# Designing a minibinder against plastocyanin

The target is plastocyanin from Halobacteriales.

Target sequence: MTGFSRRSVLRAAGLTAVGTLAGCTSDGSSDGSGATPTDSPGDIVAGPGGAYAFDPESYTASVGETVTWYFASPTHNVGCRPGDAPQVSLPDGAEPFASYQDGDVGRTVRQGETYEHTFETAGEYTYVCIPHSRQGMAGTVVVEE

Starting binder, the first parent sequence: PYLPMVAFMFEREYGIPDPTEEDIRKLIRFFREDPEEAVERFRKFAAGDDLSEEEIVRQMIEMLREAIRELQ

Backbone model:
């Protein structure tokens, strides 16, 4: 049991249910992974419809989960390294992550590609799209034990 | 829109947070007239890690032209 749907089986919820299940889906799946009308090629979409946003803005993961960002429009990246933008924060002892290599904070991910990171430290991470951090393009990952 | 990305590039590379249309046109000329040096300076803003010089030039000029349209 590996891959995308395995994350959906954590706790509770309406795991990986496609779209509209017959009347039984309360869109109450707390993970958000089971209710969309289309298959998502990742856990978080960067730039949906060209917006300066990550969707969902806040994503909840478990320790050990690999989270995937899908880039729906150009000129976006993911940055969660201290000092790369004022909004960035992460738990003490957590491994910083970024879709770019050190020093290349302006390098973007091509539309249609993905970026992944595996979270090993519980806590709240605030990350940004570096080119659009002034436009408020930021998100959170909340990692739970 | 591409103008925020272009402004970000100008700010980081030249310290110009609000480039004018003239500033952007100068950068287009730089890519056209000295593509090797322009790419050396700007590849760090490209989409992807393994692009050829030619693809970086094309990507950058297209983005810069679109940013000019957004100013007009």
């Amino acid at each position: 049991m590996t891959g995308f749907s395995r994350r959906s089986v954590l706790r509770a919820a309406g795991l990986t249910a496609v779209g509209t299940l017959a009347g039984c889906t309360s869109d109450g799946s707390s993970d958000g992974s089971g209710a969309t009308p289309t298959d998502s090629p990742g856990d978080i979409v960067a730039g949906p419809g060209g917006a300066y946003a990550f969707d969902p803005e806040s994503y909840t993961a478990s320790v050990g989960e690999t989270v995937t960002w899908y880039f729906a429009s150009p000129t976006h990246n993911v940055g969660c390294r201290p000092g790369d933008a004022p909004q960035v924060s992460l738990p003490d002892g957590a491994e910083p992550f970024a879709s770019y290599q050190d020093g290349d904070v302006g390098r973007t991910v091509r539309q249609g590609e993905t970026y992944e990171h595996t979270f090993e430290t519980a806590g709240e991470y605030t990350y940004v799209c570096i080119p659009h951090s002034r436009q408020g393009m930021a998100g959170t990952v909340v990692v739970e034990e | 829109p591409y103008l925020p990305m272009v402004a970000f590039m100008f700010e980081r590379e030249y310290g110009i947070p609000d480039p004018t249309e003239e500033d952007i046109r100068k950068l287009i000329r730089f890519f056209r007239e000295d593509p090797e040096e322009a790419v050396e300076r700007f590849r760090k803003f490209a989409a992807g890690d393994d692009l050829s010089e030619e693809e970086i030039v094309r990507q950058m000029i297209e983005m810069l032209r679109e940013a000019i349209r957004e100013l007009q």

Every structure here is a prediction, and every verdict on binding is computed from those structures rather than measured.

## Helix 1 and the loop after helix 3

The first mutant carries the binder changes P4L, E11D and A47T, which together are predicted to be very harmful. In the parent sequence, helix 1 rests P4 against the target's Y52 and pairs E11 with the target's R134, while loop residue A47 lies against the target's R110. The mutant cannot be placed reliably on the target. A shorter aspartate may fail to reach the arginine, but the changes cannot be judged separately.

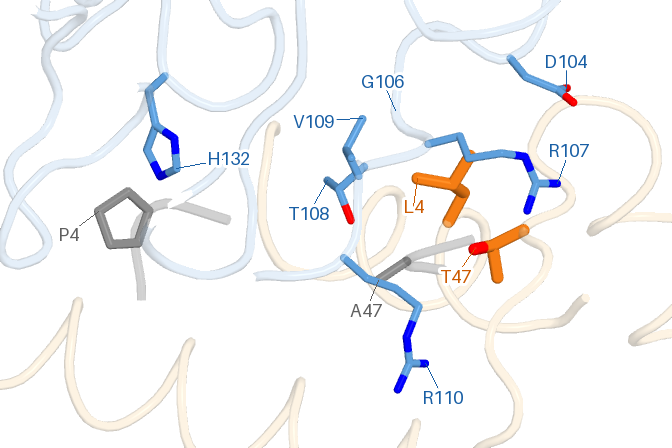
A47T and P4L overlaid on the parent pose near target R107, T108, R110 and H132, with old side chains gray, new ones orange and target residues blue. These views use one predicted model apiece and draw its polar contacts as dashes; only those that persist from model to model count as bonds in the text.

With P4A, K44Q and D49N, the binder is far less likely to bind, by the model. The parent's K44 hydrogen-bonds to the target's R107 backbone to backbone, and D49 forms a salt bridge with the same arginine. Glutamine could in principle keep the backbone bond, whereas asparagine gives up the charge. No dependable complex emerges to confirm that reading.

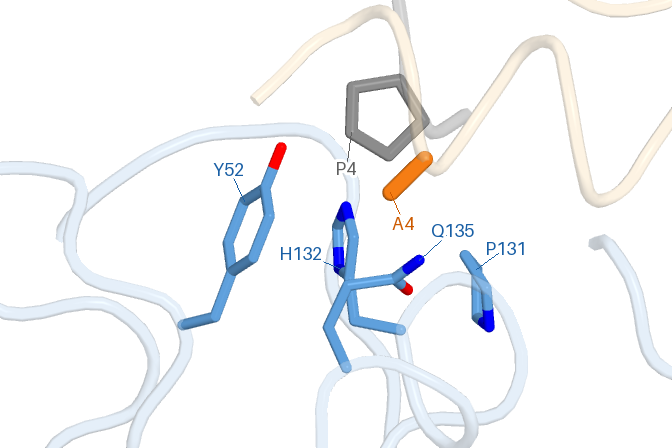
P4A beside target Y52, P131, H132 and Q135.

Combining F8T, A46D and A47N gives what is expected to be a much weaker binder, with no settled position on the target. The parent's F8 covers the target's G106, I130 and P131, a nonpolar patch that small, polar threonine would probably fill poorly. The other changes put polar side chains in the loop where A46 bonds to the backbone of the target's T108.

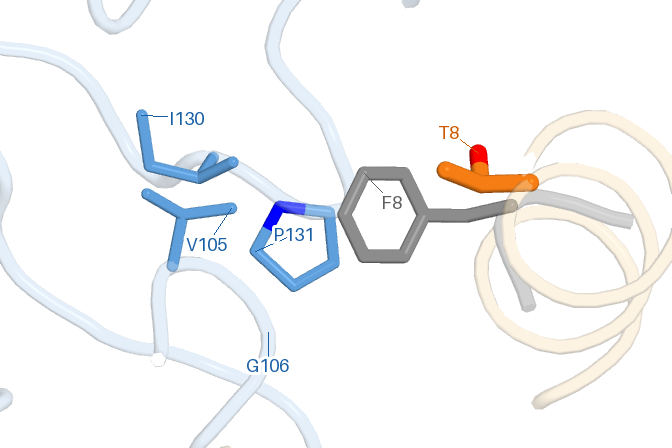
F8T overlaid on the parent pose near target G106, I130 and P131.

F45L, A47V and L51H are likewise predicted to be very harmful, leaving the binding mode uncertain. The parent's F45, on helix 3, lies against the target's G106, while L51 only grazes the target's R110. Glycine leaves its backbone exposed, and a flat ring may cover it better than leucine does. Branching at binder position 47 could also crowd the loop.

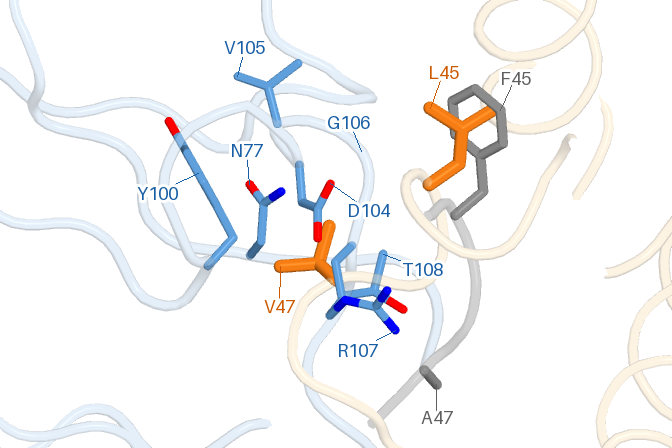
F45L and A47V overlaid on the parent pose near target G106, R107 and T108.

## Position 4 and the aromatic contacts

P4A paired with D34E is predicted to be helpful, and this mutant becomes the parent sequence. Alanine sits against the target's Y52 as proline did, and neither acid at binder position 34 makes a lasting contact, so the contacts do not explain the gain. Since P4A is tolerated here, K44Q or D49N more likely caused the earlier loss.

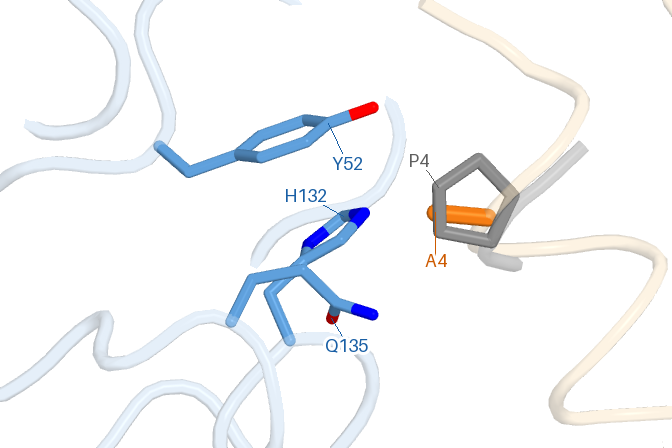
P4A beside target Y52, H132 and Q135.

The next mutant, Y2K, A4M and F8I, is far less likely to bind, by the model, which cannot dock it convincingly. The parent's Y2 leans on the target's P74 and T75. Both this ring and that of F8 disappear, while the residue facing the target's Y52 grows. Losing broad, flat surfaces is a plausible cause.

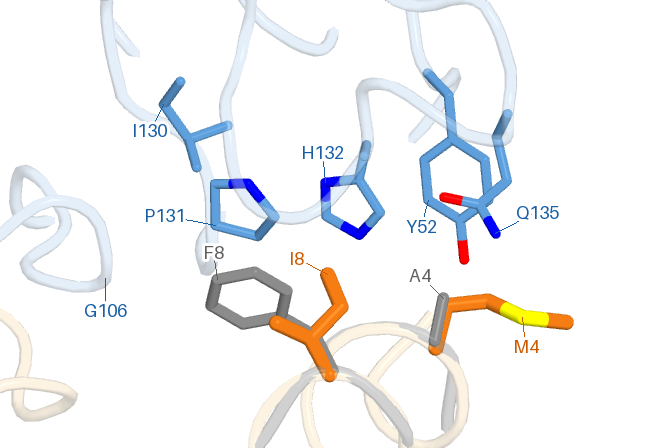
A4M and F8I overlaid on the parent pose near target Y52, I130 and P131.

F8Y with F45H is expected to make a much weaker binder. Both parent phenylalanines touch the target's G106, and both replacements are aromatic but more polar. No reliable pose results, perhaps because burying a hydroxyl or ring nitrogen is costly without a hydrogen-bond partner.

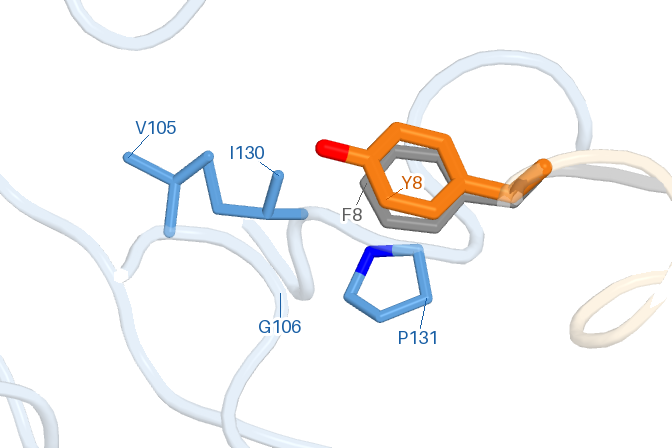
F8Y overlaid on the parent pose near target G106, I130 and P131.

## Around the target's V105 to R110

R12D and G48N are predicted to be very harmful. The parent's G48 makes backbone hydrogen bonds to the target's R107 and T108, but N48 merely brushes the target's R110. The binder's A46 also trades its bond to T108 for one to R107. Glycine probably permits a close backbone fit that asparagine disturbs. Binder position 12 only exchanges a faint contact with the target's V105 for one with its R6.

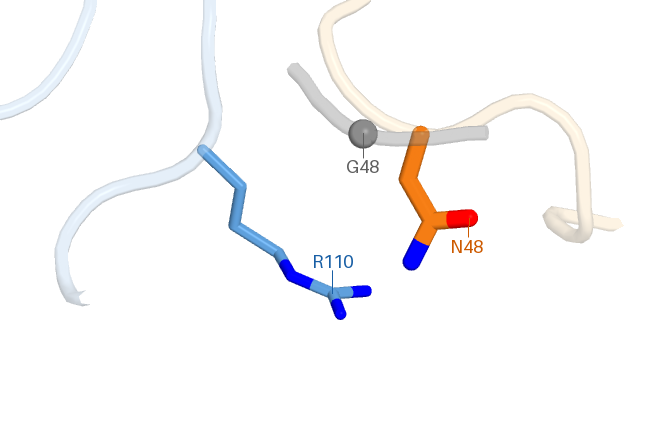
G48N near target R110, with the parent overlaid on the new pose.

A mutant with A4Q, F8Y and R12M is less likely to bind, by the model. The binder shifts: Q4 still meets the target's Y52, and Y8 keeps the target's I130 and P131 but leaves G106. M12 loses the marginal contact with the target's V105. Tyrosine can evidently occupy this patch, though it seems to fit less completely than phenylalanine.

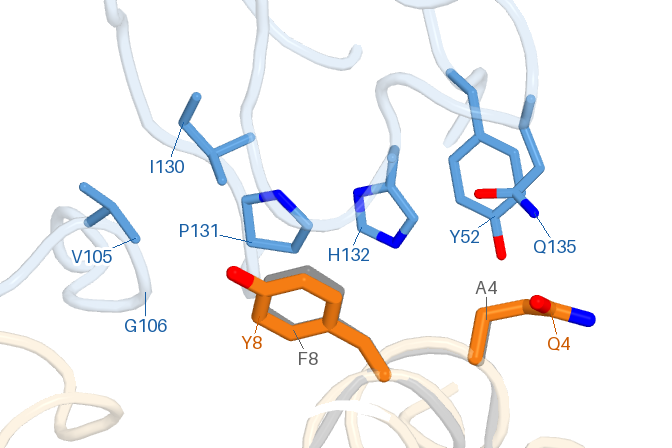
F8Y and A4Q near target Y52, G106, I130 and P131, with the parent overlaid on the new pose.

Together, R43K and A47T are expected to give a weaker binder. K43 retains the backbone hydrogen bond to the target's R107. Where A47 only skimmed the target's T108 and R110, T47 hydrogen-bonds to the former and presses against the latter. However, the binder moves and its D49 loses the salt bridge to R107, so the new contacts may cost more than they return.

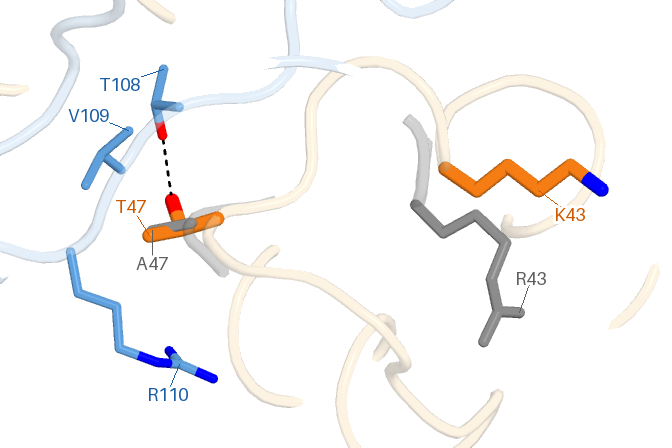
A47T and R43K near target T108, V109 and R110.

## The binder's N-terminus and neighboring helices

P1Q, K26E and R43N are predicted to be helpful, and all three pass into the new parent sequence. Q1 remains at the fringe of the target's Y52 and T75, and N43 keeps the backbone bond to the target's R107. In a shifted pose, E26 on helix 2 reaches the target's F4, whereas lysine had no stable partner. Removing positive charge may suit this arginine-rich target, though no single change can be credited.

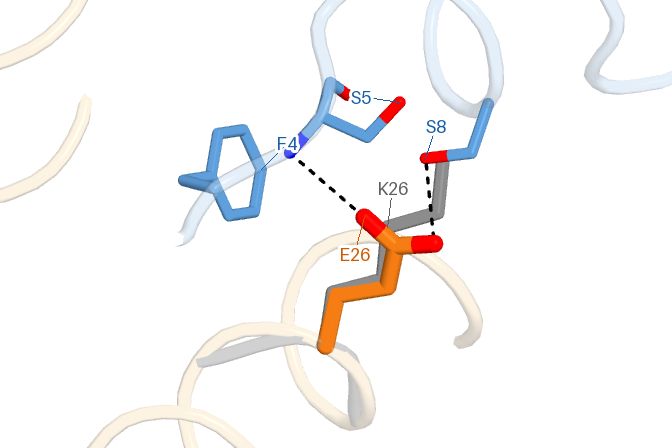
K26E near target F4, S5 and S8, with the parent overlaid on the new pose.

Introducing F8M, F30Y and D49S leaves the binder far less likely to bind, by the model, and without a trustworthy pose. Methionine replaces the ring over the target's G106, I130 and P131, and serine cannot form a salt bridge with the target's R107. F30, which lay against the target's G3, gains a hydroxyl. Any of these could contribute.

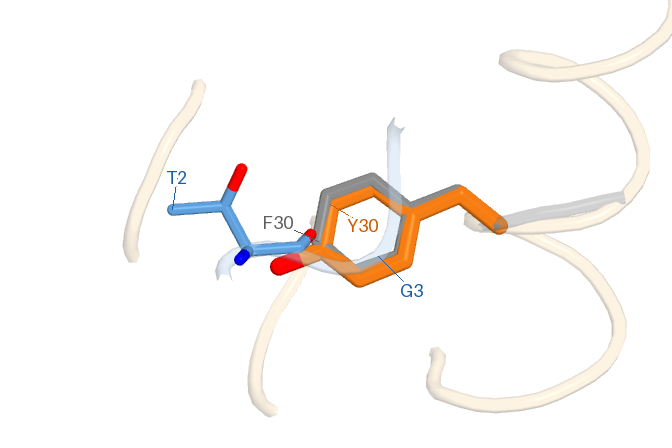
F30Y overlaid on the parent pose near target T2 and G3.

The mutant A4K, P17E and E70M is expected to be a much weaker binder, and its placement is unresolved. Of the replaced residues, only A4 consistently touches the target, at Y52. A long, charged lysine may fit badly there, although the other changes could act through the binder's own fold.

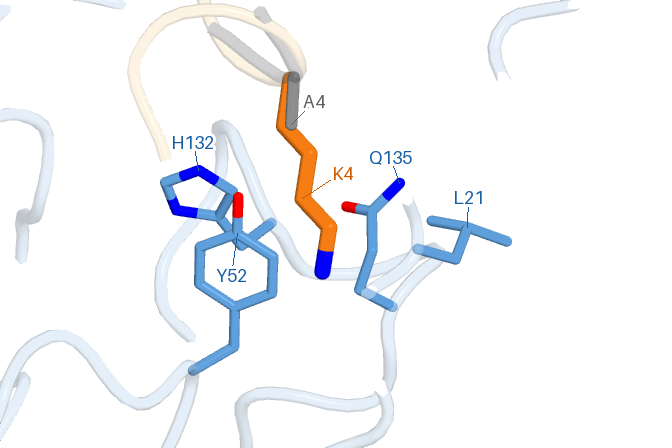
A4K overlaid on the parent pose near target Y52, H132 and Q135.

Y2Q, P17N and D18M are predicted to be very harmful, again with no clear binding mode. The parent's P17 and D18 lie in a loop without sustained target contact, so the direct loss is the ring against the target's P74 and T75. Aromatic rings stack well on proline, but replacing the binder's P17 might also loosen its loop.

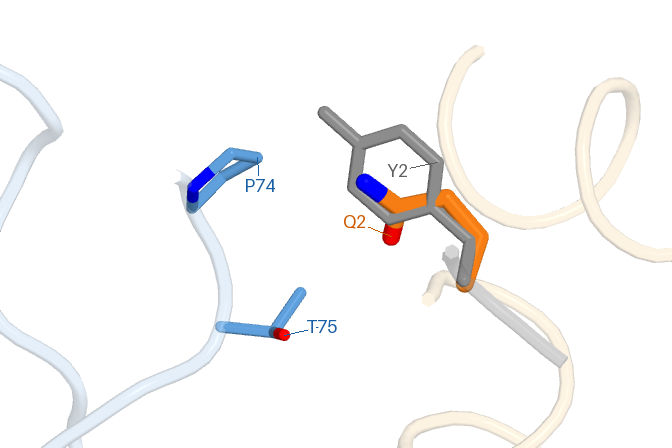
Y2Q overlaid on the parent pose near target P74 and T75.

## The target's arginines and the surface around P131

With E11D and D49E, the mutant is far less likely to bind, by the model. The parent's E11 and D49 form salt bridges with the target's R134 and R107, respectively. Both charges are preserved, yet the model finds no convincing arrangement. Reach may matter as well as charge, since one acid shortens and the other lengthens.

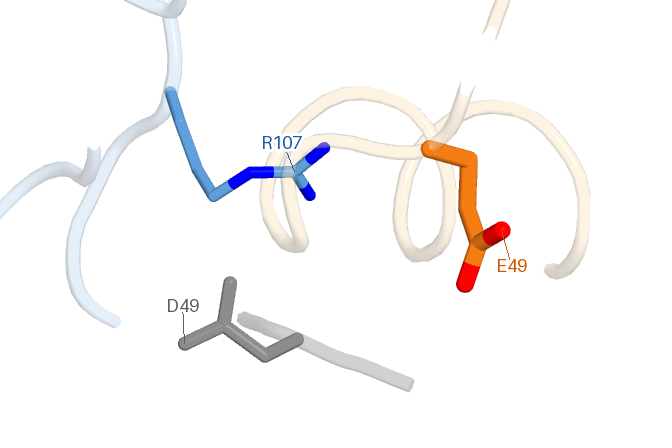
D49E overlaid on the parent pose near target R107.

M5A with L51F is expected to be a much weaker binder. The parent's M5 spans the target's T75, T108 and P131, whereas alanine reaches only T75. F51, like leucine, hardly meets the target's R110. The pose moves and the binder's D49 loses its salt bridge to the target's R107, suggesting that methionine's bulk helps seat the binder.

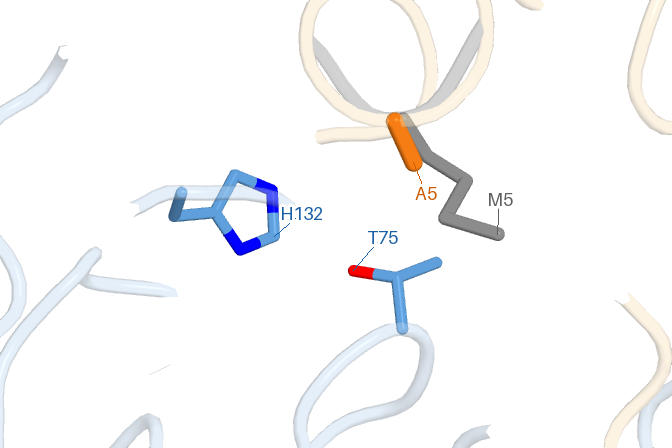
M5A near target T75 and H132, with the parent overlaid on the new pose.

A4P, D49E and L51A are predicted to be helpful, making this mutant the parent sequence. The restored proline lies against the target's Y52, and A51 stays at the edge of the target's R110. With the pose adjusted, E49 keeps the salt bridge to the target's R107 and also packs against it, which may explain the gain. Because glutamate is accepted here, E11D becomes the likelier culprit in the E11D and D49E mutant.

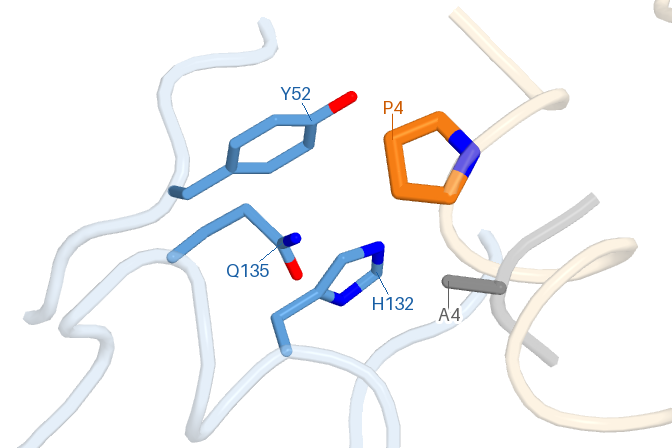
A4P beside target Y52, H132 and Q135.

E11Y, E34Y and R41V together are predicted to be very harmful, and the mutant has no well-defined pose. In the parent, E11 pairs with the target's R134, E34 now packs against and pairs with the target's R11, and R41 hydrogen-bonds to the backbone of the target's A12. Tyrosine lacks the charge and valine lacks a side-chain donor, so these polar links are presumably lost.

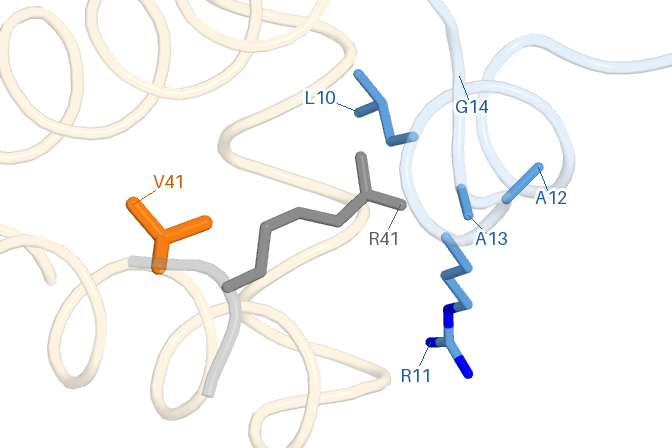
R41V overlaid on the parent pose near target L10, R11 and A12.

## What this target wants from a binder

The best design is the A4P, D49E and L51A mutant. It differs from the start by P1Q, K26E, D34E, R43N, D49E and L51A, has a confidently modelled interface, and is expected to be a much stronger binder than the starting sequence.

Its sequence: QYLPMVAFMFEREYGIPDPTEEDIRELIRFFREEPEEAVERFNKFAAGEDASEEEIVRQMIEMLREAIRELQ

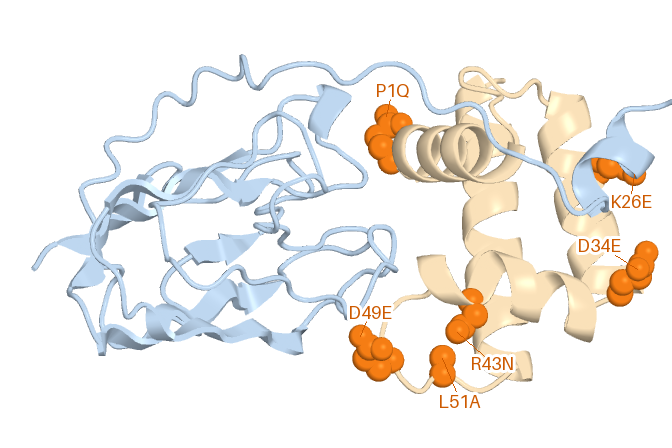
The whole final complex, with the target pale blue, the binder pale orange and side chains that differ from the start as orange spheres.

The predictions favor a nonpolar face on the binder: tyrosine at position 2 against the target's P74 and T75, proline or alanine at 4 against its Y52, and methionine at 5 reaching its T75, T108 and P131. They also favor phenylalanine at binder positions 8 and 45, covering the target's G106 and, from position 8, its I130 and P131.

Binder positions 43, 44, 46 and 48 hold the target's R107 and T108 through backbone hydrogen bonds, and the model prefers the compact A46, A47 and G48 there. Around this core it favors acids facing arginines: glutamate at binder position 11 for the target's R134, and glutamate or aspartate at 49 for its R107.

In the best design, the binder's D23, E26, E33 and E34 also pair with the target's R6, R7 and R11, the binder's F10 and Y14 rest on the target's L10, and the binder's R41 bonds to the target's A12. Contacts with this end of the target vary between models and are less certain. The binder's R29 remains near the like-charged R7 of the target.

The predictions argue against replacing the contacting aromatics, shrinking M5, putting long side chains at position 4, enlarging residues 46 to 48, shortening E11 or removing the charge at 49. Since every mutant combines changes, each of these preferences is an inference rather than an isolated effect.